Engineer: How does an antibody grip a surface where hydrophobic helix side chains lie among lysines, acidic residues and exposed loop backbone? The target is a Bacteroidota protein containing a co-chaperone DjlA N-terminal domain.

Its sequence is: MASNDSSKNFQLGLLYLSHILISADGVIHEAEEKALIKFKEDEKIPTPLFDEFQRDVKTKKLSAIYQRGIEMMNKCTAAEKKKAFTHLFKLCAVDGSIHVKEVKLLLYSSKMTDADLNEIMVEAAKSLPK

The starting Fv is: VH: QVQLVQSGAEVKKPGASVKVSCKASGYTFTSSSISWVRQAPGQGLEWMGVIKAGYTPTYAQKLQGRVTMTTDTSTSTAYMELRSLRSDDTAVYYCARVTRDDDEVWGQGTTVTVSS VL: DIQMTQSPSSLSASVGDRVTITCRASEDVLPFLSWYQQKPGKAPKLLIYAADDLQTGVPSRFSGSGSGTDFTLTISSLQPEDFATYYCQQRFGTYTFGQGTKLEIK

Backbone model:
Amino acid sequence: MASNDSSKNFQLGLLYLSHILISADGVIHEAEEKALIKFKEDEKIPTPLFDEFQRDVKTKKLSAIYQRGIEMMNKCTAAEKKKAFTHLFKLCAVDGSIHVKEVKLLLYSSKMTDADLNEIMVEAAKSLPK
Amino acid sequence: QVQLVQSGAEVKKPGASVKVSCKASGYTFTSSSISWVRQAPGQGLEWMGVIKAGYTPTYAQKLQGRVTMTTDTSTSTAYMELRSLRSDDTAVYYCARVTRDDDEVWGQGTTVTVSS
Amino acid sequence: DIQMTQSPSSLSASVGDRVTITCRASEDVLPFLSWYQQKPGKAPKLLIYAADDLQTGVPSRFSGSGSGTDFTLTISSLQPEDFATYYCQQRFGTYTFGQGTKLEIK
């Protein structure tokens, strides 16, 4: 049982899927890059893994990035999936609303990884501002 | 009522530039993206690029280097500039408001004719 | 950029017919596919977004399906006002269109 550390599978899955959320609109904002750096700090993602992710996003197609993220999530425990999707849901809700495109992405991804979306939404609601 | 009003028709010579404007009203301009699409006579729709105020635009690969998209938030206006015009740039140019919820509205179109 | 290929490129049909148009993406575009209707001299009109969600005010005879690379637009019972050109568009990072399908009256 991992007492306080994230697995490599969870760390990469979170980063790759977060990039898809940020990039799917076709526009990129510096503040969204800062969100990825905060995930690195909060989840104590080793610099070699973060560098691997950054190289991939500069050199690979969005579809390959998505597939890699799903592949990593499928190797995660149920607890790790819940934690990752909670982060992703919070990222979607940062502007105070949740949009169809973001919901579709999360629904599609939760289905591809057998994540419990109902449980994830309950957990994410606990961390939203009151 | 969401509305996009585009600038008027333009006639240009090869080698010149054109700048089409798209004035938005009825919504918070910075909350959604403006996509630019063109259609040559008798041809299909061609996506040119997308811009959102405060973000770096993304351009269609074919047009990279010739197109610049900008916004002016004080006038709620998006701009598309196409440089080094050729005869095959003759088209109707559209702007469209695009959102994550696909609450989409199109401008009326701007005809640009490039002829010698 | 992601290439979108529609089939067929043109189609003749009668009022009341069921019509199916397909769209294939060169890469996985998840469910991020839209369908448009365009009549001559008019701007395109969004019909369906996110593969299967109807835009407000679009008749229920229009439906969409698919995900990944293969998508379908269906008109269950063709009406006179449905004769137009139809385009698919992917919205996964870029916004490229298919080449169009012209639907003509038989």

Analyst: Both the structures and the effects on binding are computed predictions, not measurements. Numbering is sequential along each chain. Binder residues carry VH or VL, and all others belong to the target.

Engineer: What does VL G93K do in CDR-L3?

Analyst: It ranks far lower than the start, which remains the running best. VL Gly93 lightly brushes the target's Ser23, Ala24, Gly26 and Leu62. With lysine the complex cannot be modelled reliably, perhaps because a long side chain has no room there.

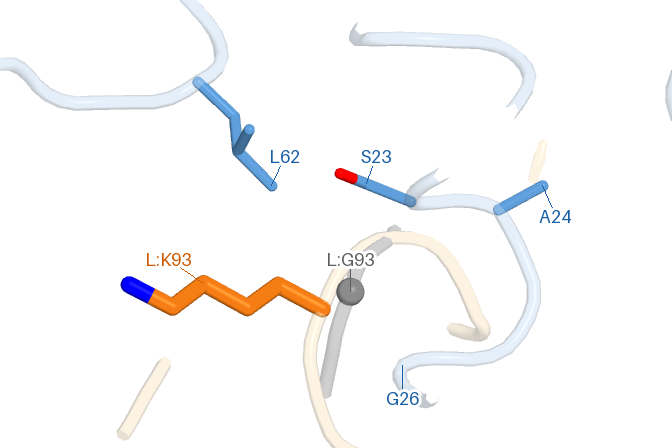
VL G93K near target Ser23, Ala24, Gly26 and Leu62, with the old residue gray, the new orange and the target's blue. Throughout, dashed lines are the polar contacts of just the one model drawn; the text follows the consensus of the predictions, so the two can differ.

Engineer: What about VH S33N in CDR-H1 together with VL F32Y in CDR-L1?

Analyst: That is a predicted gain, and both swaps enter the running best. VH Ser33 has no consistent partner, whereas asparagine hydrogen-bonds to the backbone of Asp25. The VL ring keeps Lys101 and trades Leu105 for Ala24, while VL Pro31 gains contact with Lys104. The longer polar side chain may reach the target's loop better, but neither swap can be credited alone.

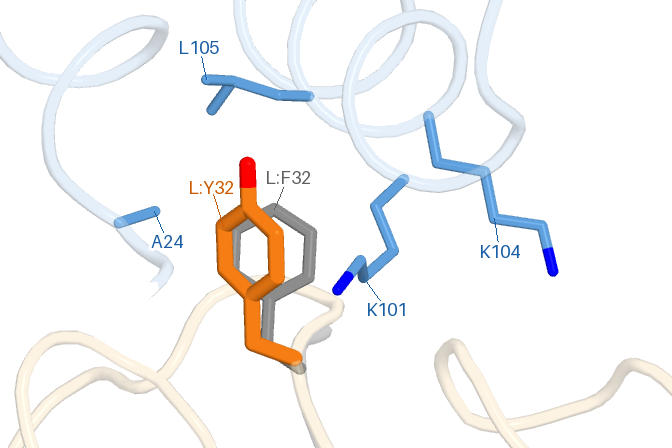
VL F32Y with target Ala24, Lys101, Lys104 and Leu105.

Engineer: And VL D53W, in CDR-L2?

Analyst: It ranks about level, so aspartate stays. A salt bridge to Lys104 gives way to tryptophan lying against Val100 and Lys104. VL Pro31 also reaches Tyr108, and VL Tyr32 bonds to the Lys101 backbone. These additions may just offset the lost charge pair.

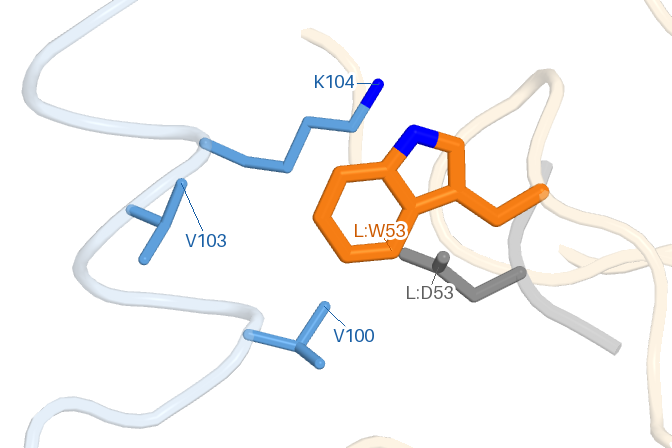
VL D53W with target Val100, Val103 and Lys104.

Engineer: How does VL F92N fare in CDR-L3?

Analyst: It is expected to be a much weaker binder and is dropped. VL Phe92 nestles against Ile20, Ala24, Leu62 and Ser63, a mostly nonpolar helical patch. Asparagine yields no dependable binding arrangement, probably because a small polar amide cannot cover that patch as the ring does.

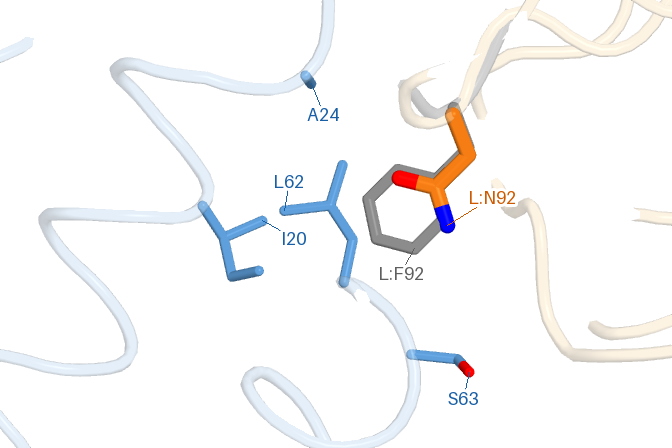
VL F92N laid onto the earlier design's pose, with target Ile20, Ala24, Leu62 and Ser63.

Engineer: What happens with VL P31Q in CDR-L1?

Analyst: The ranking hardly moves, and the running best stands. Proline touches Lys104 and Leu105, while glutamine keeps only Lys104. Neither proline's rigidity nor its contact with Leu105 seems essential.

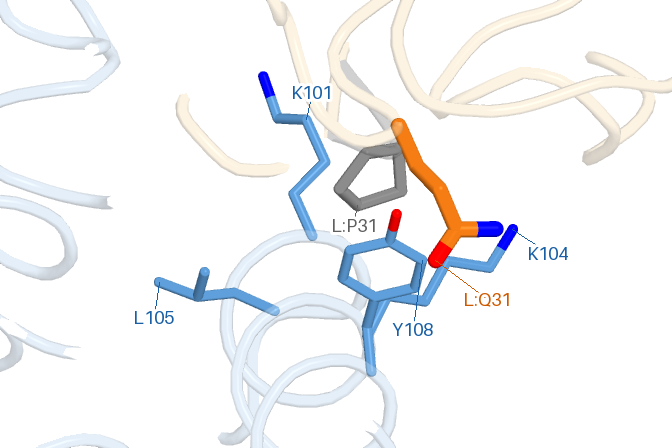
VL P31Q with target Lys101, Lys104, Leu105 and Tyr108.

Engineer: What does VL D53E give?

Analyst: A predicted tie, so it is not adopted. Glutamate preserves the Lys104 salt bridge and rests its longer chain against Val100 and Lys104, but framework VL Tyr49 loses Val100. The contact seems to be redistributed with little net benefit.

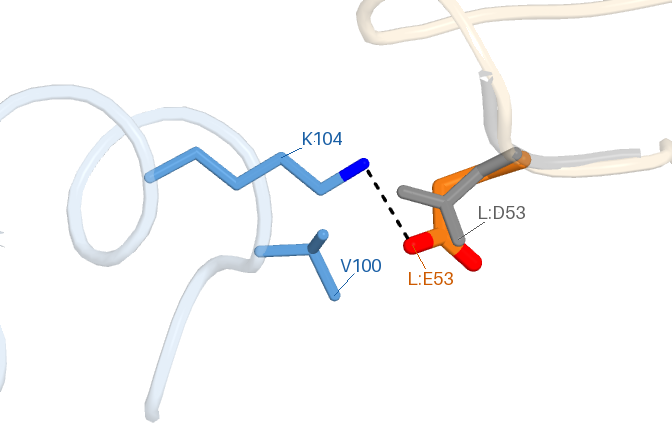
VL D53E with target Val100 and Lys104.

Engineer: And VL L30V in CDR-L1?

Analyst: This variant ranks about the same, and leucine is kept. Both side chains meet Tyr66, Leu105 and Tyr108, and VL Phe92 picks up Tyr66 in the variant. A slightly smaller aliphatic group apparently serves this hydrophobic surface equally well.

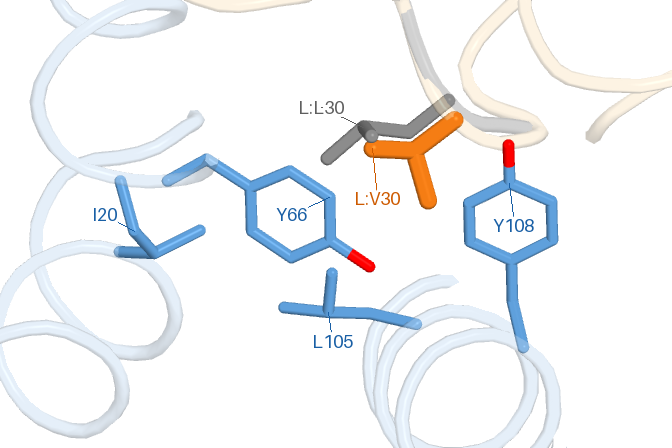
VL L30V with target Ile20, Tyr66, Leu105 and Tyr108.

Engineer: Suppose VL Y32Q and VL G93I come together?

Analyst: The pair brings a large predicted loss, and neither is kept. Glutamine holds on to Lys101 and bonds to its backbone, but lacks tyrosine's contact with Ala24. In the running best, VL Gly93 makes a main-chain hydrogen bond with the Ala24 backbone; isoleucine loses it and touches Leu62. VL Phe92 leaves Ala24 too. Added bulk may pry CDR-L3 away, though the two swaps' effects cannot be separated.

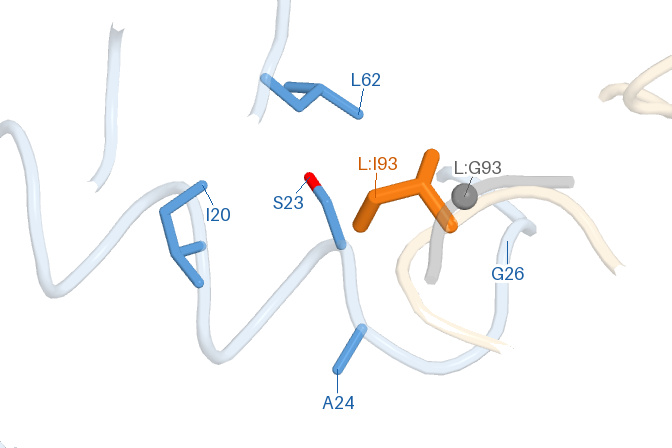
VL G93I with target Ile20, Ser23, Ala24, Gly26 and Leu62.

Engineer: How about VL F92I?

Analyst: It ranks lower, so phenylalanine stays. Isoleucine only grazes Ile20, Ala24 and Leu62 and misses Ser63. A new bond from VL Tyr32 to the Lys101 backbone does not make up the difference. Hydrophobicity alone seems insufficient without the ring's reach and flat shape.

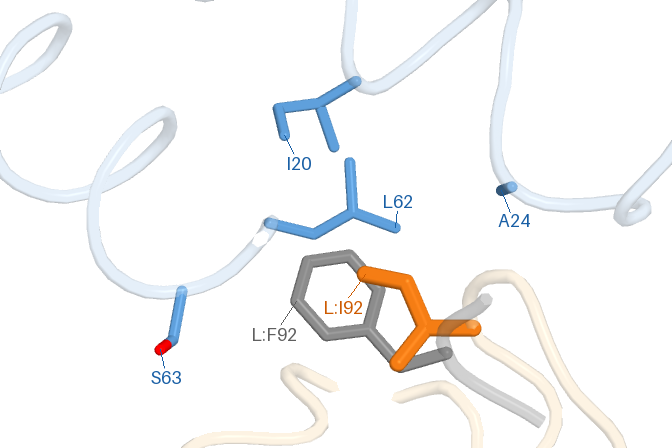
VL F92I with target Ile20, Ala24, Leu62 and Ser63.

Engineer: What comes of VL G93L?

Analyst: A far weaker binder is expected, and the swap is discarded. Glycine's backbone bond to Ala24 gives way to a complex too uncertain to describe. Since nonpolar leucine fares as badly as charged lysine, the likely issue is space, or a backbone shape that favors glycine.

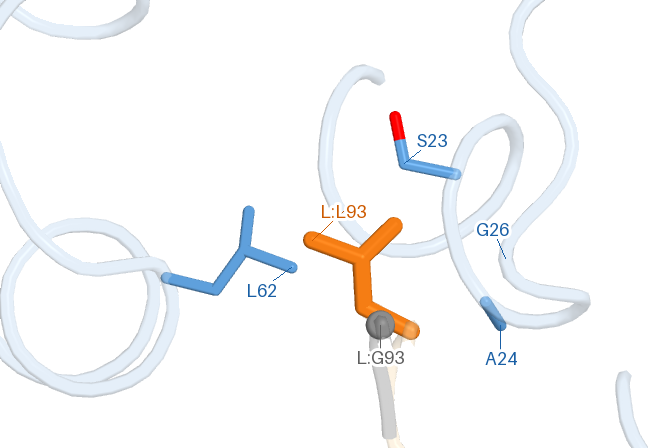
VL G93L with target Ser23, Ala24, Gly26 and Leu62.

Engineer: And VL Y95W, also in CDR-L3?

Analyst: No real change is predicted, and tyrosine remains. It lies against Asp25 and hydrogen-bonds to its backbone, whereas tryptophan finds no lasting partner. The contacts do not explain why that costs so little.

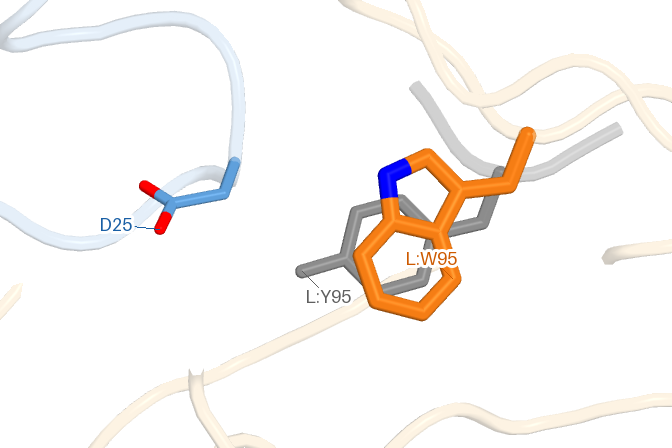
VL Y95W with target Asp25.

Engineer: What does VL P31F do?

Analyst: It is expected to be a stronger binder and becomes the running best. Phenylalanine retains proline's contacts with Lys104 and Leu105 and adds Lys101 and Tyr108, although VL Tyr49 loses Val100. The ring plausibly covers more of this helix face than proline or glutamine, including the hydrocarbon stems of the lysines.

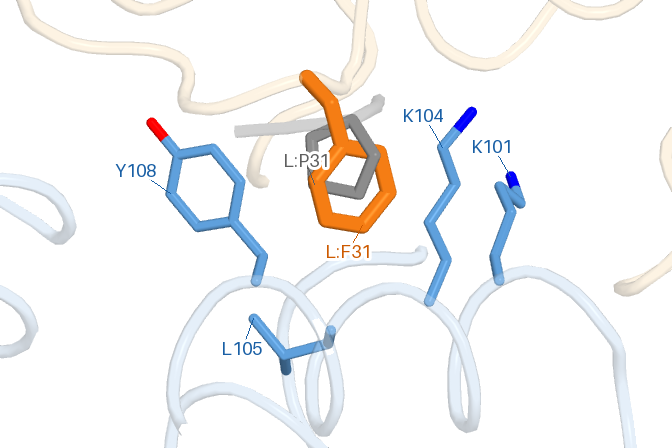
VL P31F with target Lys101, Lys104, Leu105 and Tyr108.

Engineer: What about VH I51G in CDR-H2 with VL F31V?

Analyst: Together they rank lower, leaving the running best unchanged. Valine keeps Lys104 and Tyr108 but gives up Lys101 and Leu105, while VL Tyr49 regains Val100 and VL Ser67 meets Tyr108. Glycine removes the faint contact between VH Ile51 and Val27. Reduced helix coverage, a loosened CDR-H2, or both could be responsible.

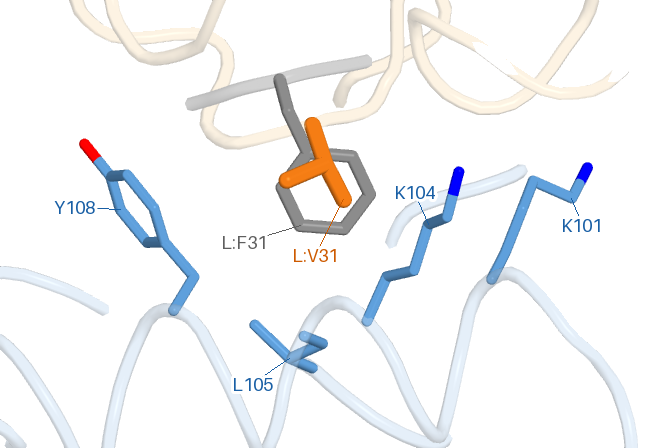
VL F31V with target Lys101, Lys104, Leu105 and Tyr108.

Engineer: How does VL F92H compare?

Analyst: The predicted loss is large, and phenylalanine is retained. Its fit against Ile20, Ala24, Leu62 and Ser63 has no trustworthy counterpart in the histidine model. Histidine is flat and aromatic but smaller and more polar, so this patch seems to need a ring that is also hydrophobic.

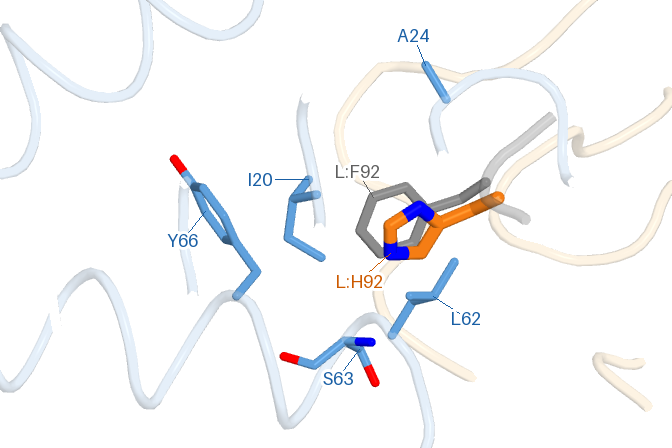
VL F92H with target Ile20, Ala24, Leu62, Ser63 and Tyr66.

Engineer: And VH D101N in CDR-H3 with VL R91L in CDR-L3?

Analyst: That variant is expected to be a weaker binder, so both swaps are left behind. Leucine removes a positive charge near Lys101 but only skims that residue and Ala24. VH Asp101 scarcely reaches His99 and Val100, whereas asparagine sits against Val100 and bonds to its backbone. VH Arg100 adds a backbone bond with Lys101 and contact with Glu102. However, VH Asp102 loses its packing and salt bridge with Lys101, which may outweigh those additions. Either swap could be the cause.

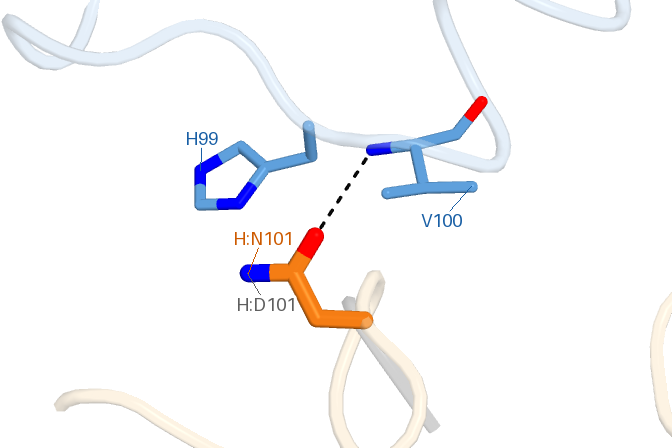
VH D101N with target His99 and Val100.

Engineer: What happens with VL E27L in CDR-L1?

Analyst: It comes out roughly even in rank, and glutamate stays. Leucine still leans on Lys61 but forfeits the salt bridge to it and the hydrogen bond to Ser63. Those polar links may add little because water competes for them.

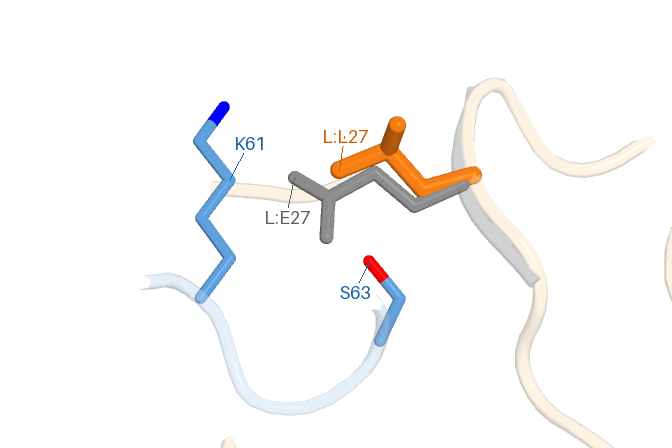
VL E27L with target Lys61 and Ser63.

Engineer: Which design is best overall?

Analyst: The one carrying VH S33N, VL P31F and VL F32Y. It ranks far higher than the start, and its interface is predicted with confidence.

Its sequence is: VH: QVQLVQSGAEVKKPGASVKVSCKASGYTFTSSNISWVRQAPGQGLEWMGVIKAGYTPTYAQKLQGRVTMTTDTSTSTAYMELRSLRSDDTAVYYCARVTRDDDEVWGQGTTVTVSS VL: DIQMTQSPSSLSASVGDRVTITCRASEDVLFYLSWYQQKPGKAPKLLIYAADDLQTGVPSRFSGSGSGTDFTLTISSLQPEDFATYYCQQRFGTYTFGQGTKLEIK

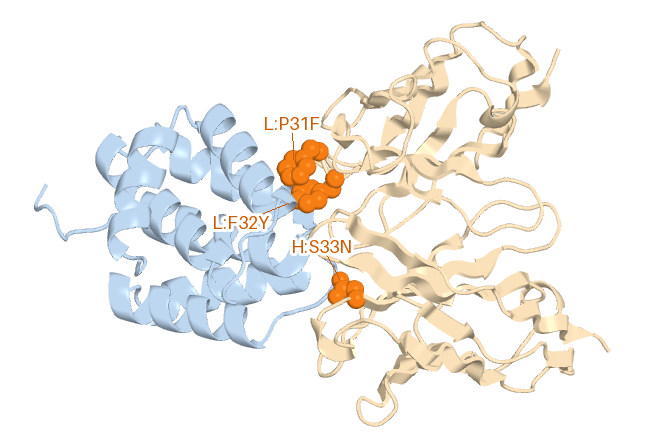
The final complex, with the target pale blue, the binder pale orange and the side chains changed from the start as orange spheres.

Engineer: So what does this target want from a binder?

Analyst: The predictions favor hydrophobic rings on its helices and a close backbone fit beside them. That means VL Phe92 against Ile20, Ala24 and Leu62, VL Gly93 bonded to Ala24, and VL Phe31 along the helix from Lys101 to Tyr108. As a pair, they also favor VH Asn33 at the Asp25 backbone and VL Tyr32 against Ala24 and Lys101.

Complementary charges surround that core in the model. VH Asp102 pairs with Lys101, VL Asp52 with Lys104, and VH Arg100 with Glu32, Asp95 and Glu102, though no swap tests these binder residues directly. VL positions 27, 30, 53 and 95 tolerate the replacements tried without predicted gain. The predictions argue against adding bulk at VL 93 or putting a smaller or more polar side chain at VL 92 and, less certainly, against shrinking VL Phe31 or disturbing the salt bridge to Lys101.